# Substitutions in a minibinder against a Streptomyces acyl carrier protein

The target was an acyl carrier protein from Streptomyces.

Target sequence: MSTQQTKSTAEGTEAAHLDQVLAIVRAALGKPGLTPDDEVMDYGGTSLSVVLILSKLKNELGLGVDLRALDGSVTARSLVRASR

Starting binder sequence: SEEKDIIRRLDRLLEAIIEAVESEDVDNERLLELVERFRELARENEGIGEDMVEIAEEIIEALKSPDFSRRRARRLAFFLRIFFLDFIEDNADD

Modelled complex:
């Protein structure tokens, strides 16, 4: 049996971050069934919830989100796409 | 300071905008008036408000659209508040 260790490609990084970000958003809203494309404000989110989520993304994942890149949409996917 | 006074006035306007957009009996003329006041005050301090001016202008366009929806207005106001809160956090006094 061969042993393989591979590292994620740059393209795989968005998918890995999406799972982590989605978990944080789900926990913040108390919505375990939230999808990556569900708008936070439609599922009980407030502007303060979003600020808390941004803080957790920075502190727990090291992700800084560019608010201008969100283009008026706050979802787990848009947060990942706007993150660095 | 004068900057702190402007921030305080913007905060009060934004609270009124949020209350209006969350109301079951939202009055588009009242909401339009509040957002226009927010936009003008933000324009007086370009260091504070360029992104917020752009969002406020988008709200104004939505309120004047024949396809107006309360959901779209709420979404934009929600986003305006995110920018405002983030701005305050970034510019907290020492």
């Amino acid at each position: 049996m061969s042993t393989q260790q591979t590292k994620s490609t740059a393209e795989g990084t968005e998918a890995a971050h999406l799972d982590q970000v989605l978990a944080i958003v789900r926990a913040a809203l108390g919505k375990p069934g939230l999808t990556p494309d569900d708008e936070v404000m439609d599922y009980g989110g407030t502007s303060l919830s979003v600020v808390l989520i941004l803080s957790k993304l920075k502190n727990e994942l090291g992700l800084g989100v560019d608010l201008r890149a969100l283009d008026g949409s706050v979802t787990a996917r848009s947060l990942v796409r706007a993150s660095r | 300071s004068e900057e702190k006074d402007i921030i305080r006035r913007l905060d009060r306007l934004l609270e009124a905008i949020i209350e209006a957009v969350e109301s079951e009996d939202v009055d588009n003329e009242r909401l339009l008036e509040l957002v226009e006041r927010f936009r003008e005050l933000a324009r007086e301090n370009e260091g504070i408000g360029e992104d917020m001016v752009e969002i406020a202008e988008e709200i104004i366009e939505a309120l004047k659209s024949p396809d107006f929806s309360r959901r779209r207005a709420r979404r934009l106001a929600f986003f305006l508040r995110i920018f405002f809160l983030d701005f305050i956090e970034d510019n907290a006094d020492d």

All structures and effects on binding described here were computed, and none was tested by experiment.

## Helix 4 and the helix 3 salt bridge

The first variant, R74I/R81S, replaced two arginines on binder helix 4: Arg74 lay against target Met41, and Arg81 against target Ser47. It ranked far worse than the starting design, which remained the current lead. No reliable complex emerged. Losing long, charged side chains may have mattered, but neither substitution was tested alone.

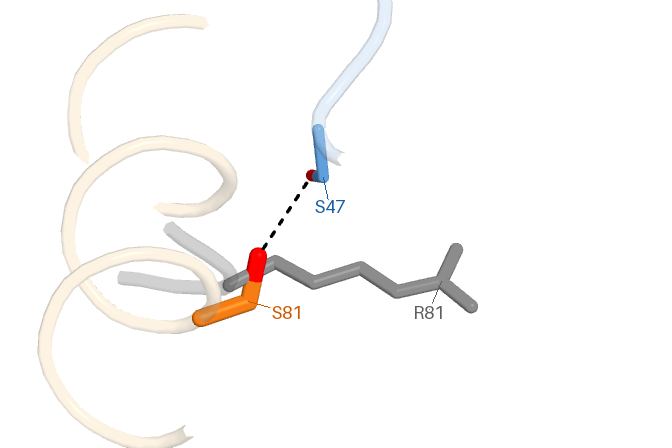
R81S near target Ser47, with the old side chain in gray, the new in orange and the target in blue. Dashes in these pictures mark polar contacts in a single prediction; the text counts only contacts that most of the models share.

In R75E/F78Q, the original Arg75 formed a salt bridge with target Glu39 and touched Met41. Binder Phe78 covered target Met41, Gly45, Thr46, Ser47 and Val50, with a backbone hydrogen bond to Ser47. The pair was predicted to be severely damaging. Its contacts were uncertain, although charge repulsion and lost hydrophobic packing were both plausible causes.

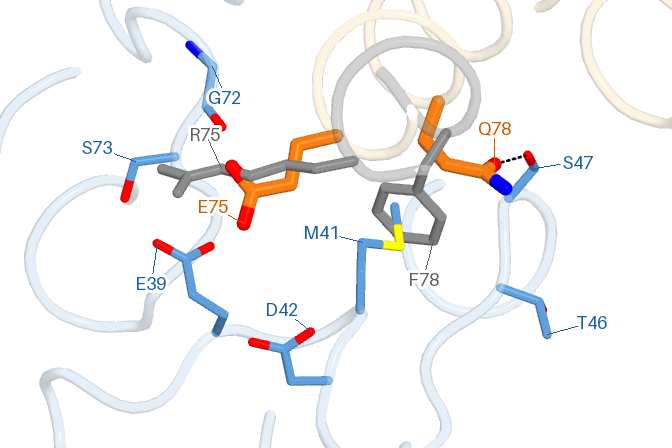
R75E/F78Q with target residues including Glu39, Met41 and Ser47.

F78L/F83Y altered the same Phe78 together with Phe83, which rested on target Leu67 and Arg68. This variant came out behind the lead and could not be placed reliably. Leucine may have covered too little surface, or the tyrosine hydroxyl may have been costly to bury.

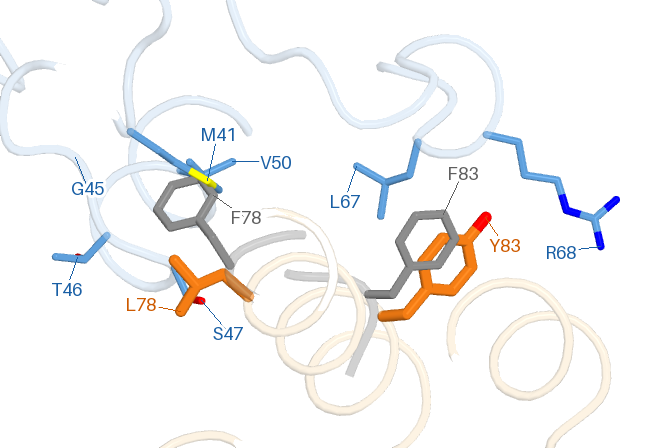
F78L/F83Y with target Met41, Ser47, Val50, Leu67 and Arg68.

On binder helix 3, D51S replaced an aspartate that formed a salt bridge with target Arg68. It ranked worse, and its binding geometry was unresolved. Short, neutral serine probably could not replace the charge pairing.

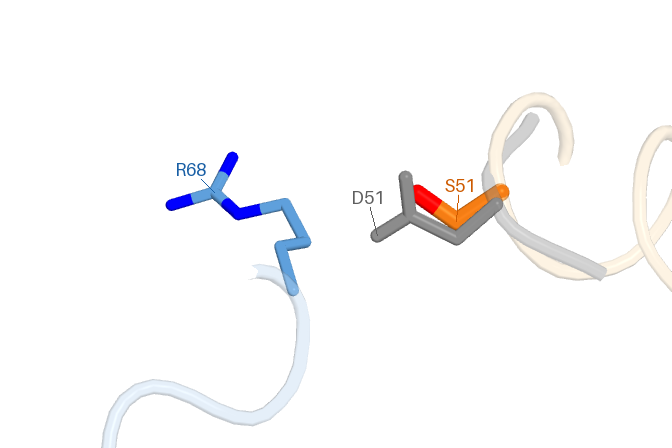
D51S beside target Arg68.

F78W/F83R changed the binder rings lying against target Met41 and Leu67, respectively. The result was expected to be a much weaker binder. No dependable arrangement was found; tryptophan might have crowded its site, or arginine might have disrupted hydrophobic packing.

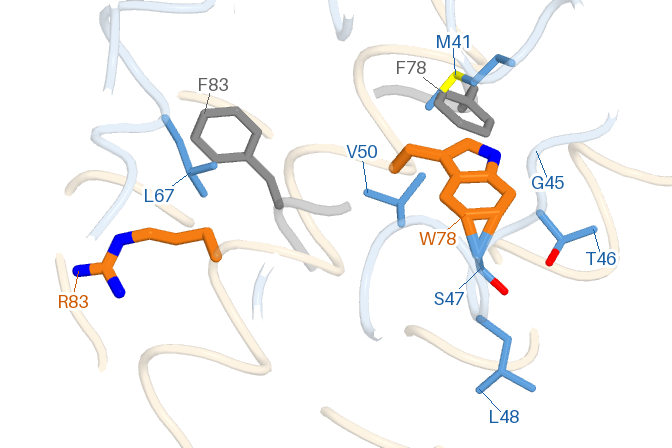
F78W/F83R with target Met41, Ser47, Val50 and Leu67.

Before I82M/L85F, binder Ile82 touched target Ser47, Val50 and Leu67, while binder Leu85 touched target Ser47 and Val51. The variant fell far behind in the prediction, without a well-defined complex. Both replacements were hydrophobic, suggesting a problem of size or shape.

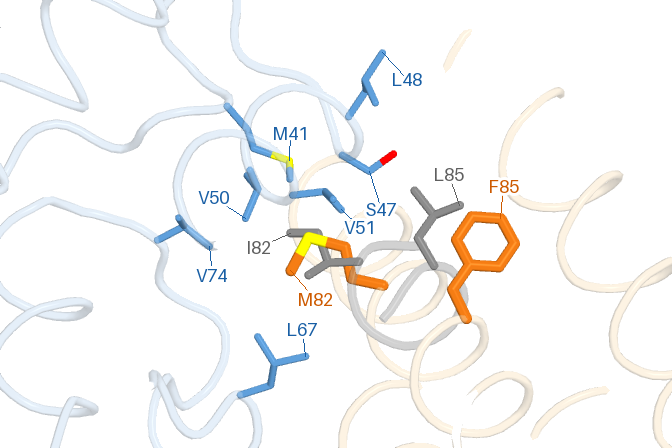
I82M/L85F with target Ser47, Val50, Val51 and Leu67.

R71K/R75P replaced the binder arginines paired with target Asp42 and Glu39, respectively. It ranked far worse, so the starting design was still the lead. The new contacts were unclear. Proline, which lacks a backbone amide hydrogen, may have distorted helix 4, though a contribution from Lys71 could not be excluded.

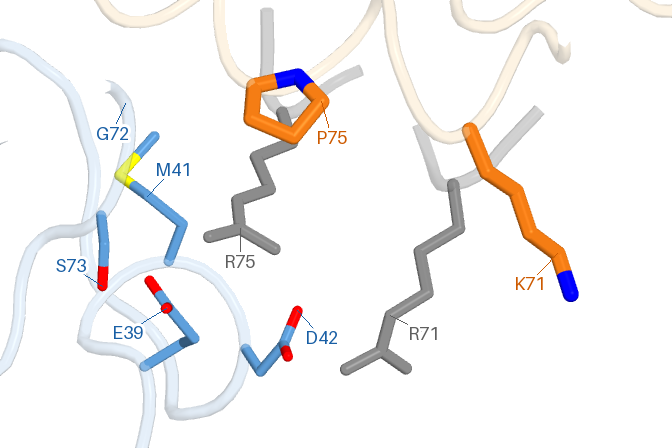
R71K/R75P near target Glu39, Met41 and Asp42.

R75K/D86N changed binder Arg75, beside target Glu39 and Met41, and binder Asp86, against target Leu67. The variant came out ahead in the prediction and became the current lead. Lys75 kept the salt bridge and the Met41 contact, and Asn86 still met Leu67. These unchanged partners did not explain the gain. A neutral amide may have suited the nonpolar neighbor better, but neither substitution could be credited separately.

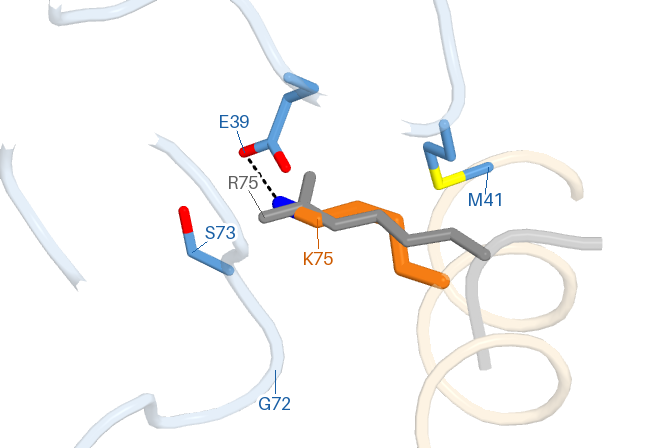
R75K with target Glu39, Met41, Gly72 and Ser73.

I82L moved the branch point of the binder side chain touching target Ser47, Val50 and Leu67. It was predicted to be advantageous and was carried forward. Leu82 retained Val50 and Leu67 but left Ser47, and binder Phe78 lost target Gly45. Meanwhile, binder Lys75 gained a hydrogen bond to the backbone of target Gly72, and binder Phe79 picked up target Ser73 and Val74. Leucine may have let the helix settle closer to that target loop.

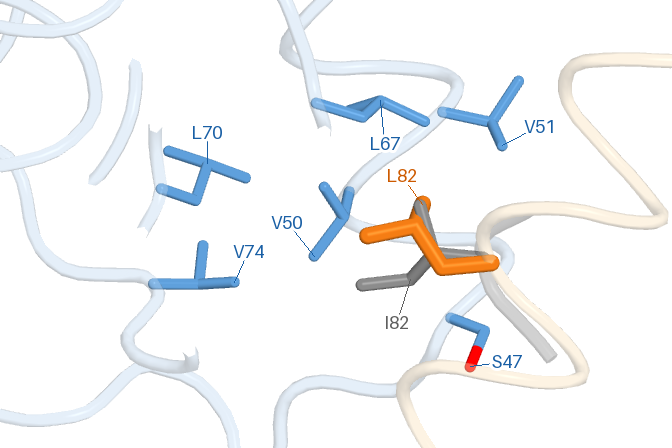
I82L among target Ser47, Val50, Leu67 and Val74.

## The scaffold and the contacts around target Leu67

A62G/R70P changed binder Ala62 in helix 3 and Arg70 in helix 4, neither in sustained contact with the target. The variant ranked better, and both substitutions joined the lead. Gly62 and Pro70 also made no lasting contact, so any benefit was presumably indirect, perhaps through helix positioning.

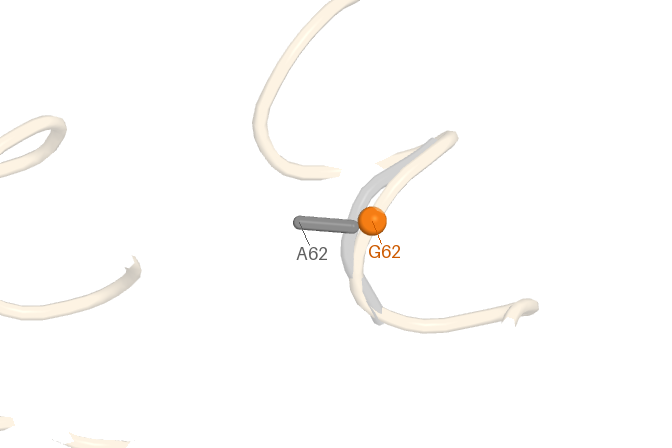
A62G, with no target residue close enough to be drawn.

D51E/L82K altered binder Asp51, paired with target Arg68, and binder Leu82, against target Val50 and Leu67. A much weaker binder was expected, and no trustworthy complex was obtained. Burying the lysine charge between hydrophobic residues was the likelier cause, since glutamate preserved the negative charge at position 51.

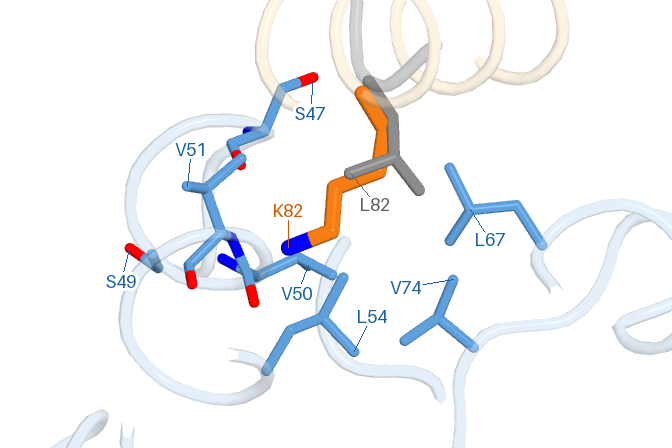
L82K laid onto the earlier design's pose, near target Val50, Val51 and Leu67.

E46P replaced a binder loop glutamate that had no regular target partner. It ranked about level with the lead and was not kept. Pro46 also stayed off the interface, and the loop apparently accommodated its restricted backbone.

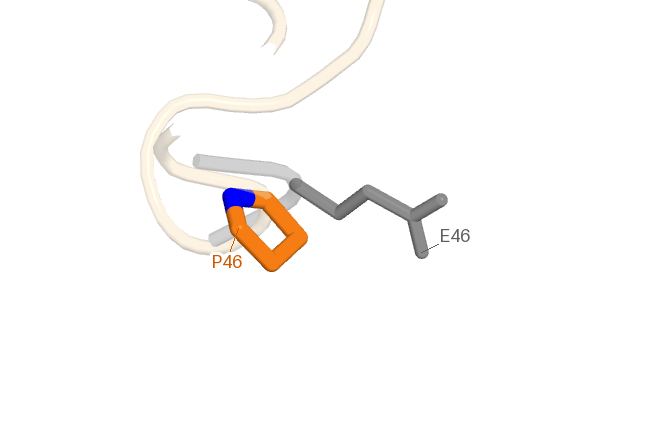
E46P, with no target residue near enough to show.

In binder helix 1, E2R reversed the charge of a residue without persistent target contacts. It was predicted to be tolerated, with no real gain, and the lead stood. Arg2 found no steady partner either, which probably explained the neutral result.

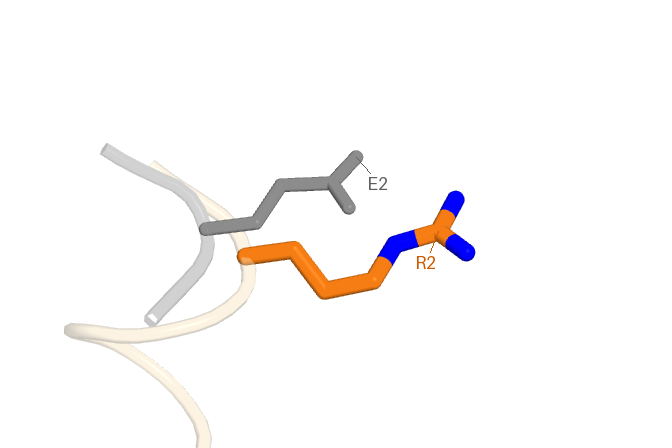
E2R, with no target residue within drawing range.

## The aromatic face and target Arg68

F78I/F79L replaced binder Phe78, on target Met41, Thr46, Ser47 and Val50, and binder Phe79, on target Leu70, Gly72, Ser73 and Val74. The prediction put this variant far behind the lead and left its placement uncertain. Smaller aliphatic side chains probably could not cover the surface occupied by the two rings.

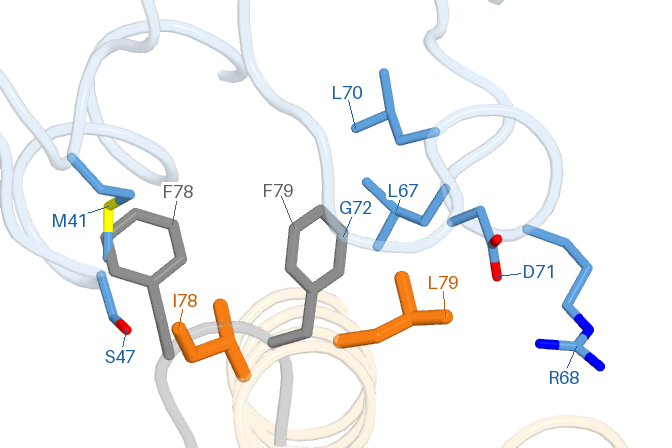
F78I/F79L with target Met41, Ser47, Leu70 and Gly72.

F79Y added a hydroxyl to the binder ring facing target Leu70 and the following loop. It ranked worse. Tyr79 formed hydrogen bonds to the backbone of target Leu67 and Asp71 and touched Asp71 and Gly72, but lost Leu70, Ser73 and Val74. Binder Lys75 also lost its hydrogen bond to target Gly72. The new polar bonds apparently did not repay what was displaced.

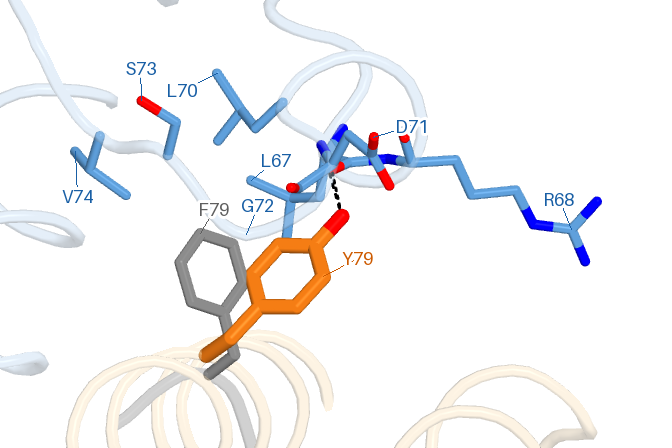
F79Y with target Leu67, Leu70, Asp71, Gly72 and Val74.

F83R/L85S changed binder Phe83, against target Leu67 and Arg68, and binder Leu85, now against target Ser47, Leu48 and Val51. The combination was predicted to be highly damaging and gave no credible binding arrangement. Lost hydrophobic packing, or repulsion between binder Arg83 and target Arg68, could have contributed.

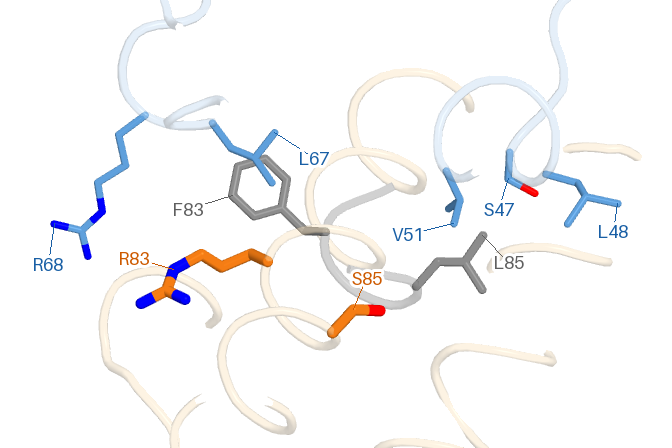
F83R/L85S with target Ser47, Leu48, Val51, Leu67 and Arg68.

D51E alone lengthened the binder acid paired with target Arg68. It came out about even, leaving the lead unchanged. Glu51 preserved both the packing and the salt bridge. Together with D51S, this suggested that charge mattered more than length, and it pointed to L82K as the damaging part of D51E/L82K.

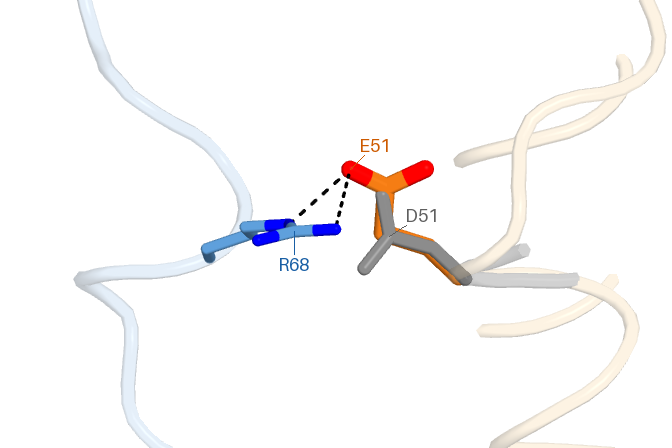
D51E beside target Arg68.

## The interface as a whole

The best design carried A62G/R70P/R75K/I82L/D86N. It ranked far better than the starting design, and its interface was modeled with confidence.

Final binder sequence: SEEKDIIRRLDRLLEAIIEAVESEDVDNERLLELVERFRELARENEGIGEDMVEIAEEIIEGLKSPDFSPRRARKLAFFLRLFFLNFIEDNADD

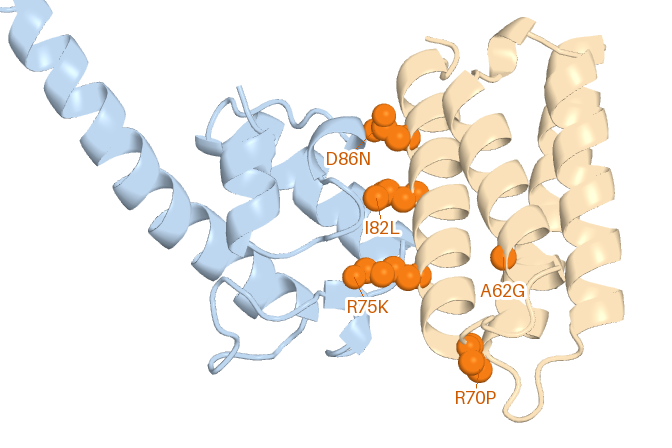
The final complex, with the target pale blue, the binder pale orange and side chains differing from the start as orange spheres.

The predictions favored a hydrophobic face on binder helix 4: phenylalanines at 78, 79 and 83 and leucines at 82 and 85, covering target Met41, the helix around Val50 and the region from Leu67 to Val74. Single substitutions supported leucine over isoleucine at 82 and phenylalanine over tyrosine at 79; evidence for the rest of this face came from pairs.

Around it, the favored design paired binder Arg71 with target Asp42, binder Lys75 with target Glu39, and an acid at binder position 51 with target Arg68. It also retained binder Arg74 and Arg81 and placed neutral Asn86 against target Leu67. The predictions disfavored variants that put charged or polar groups into the hydrophobic face, resized its side chains, removed complementary charges or placed proline at binder position 75.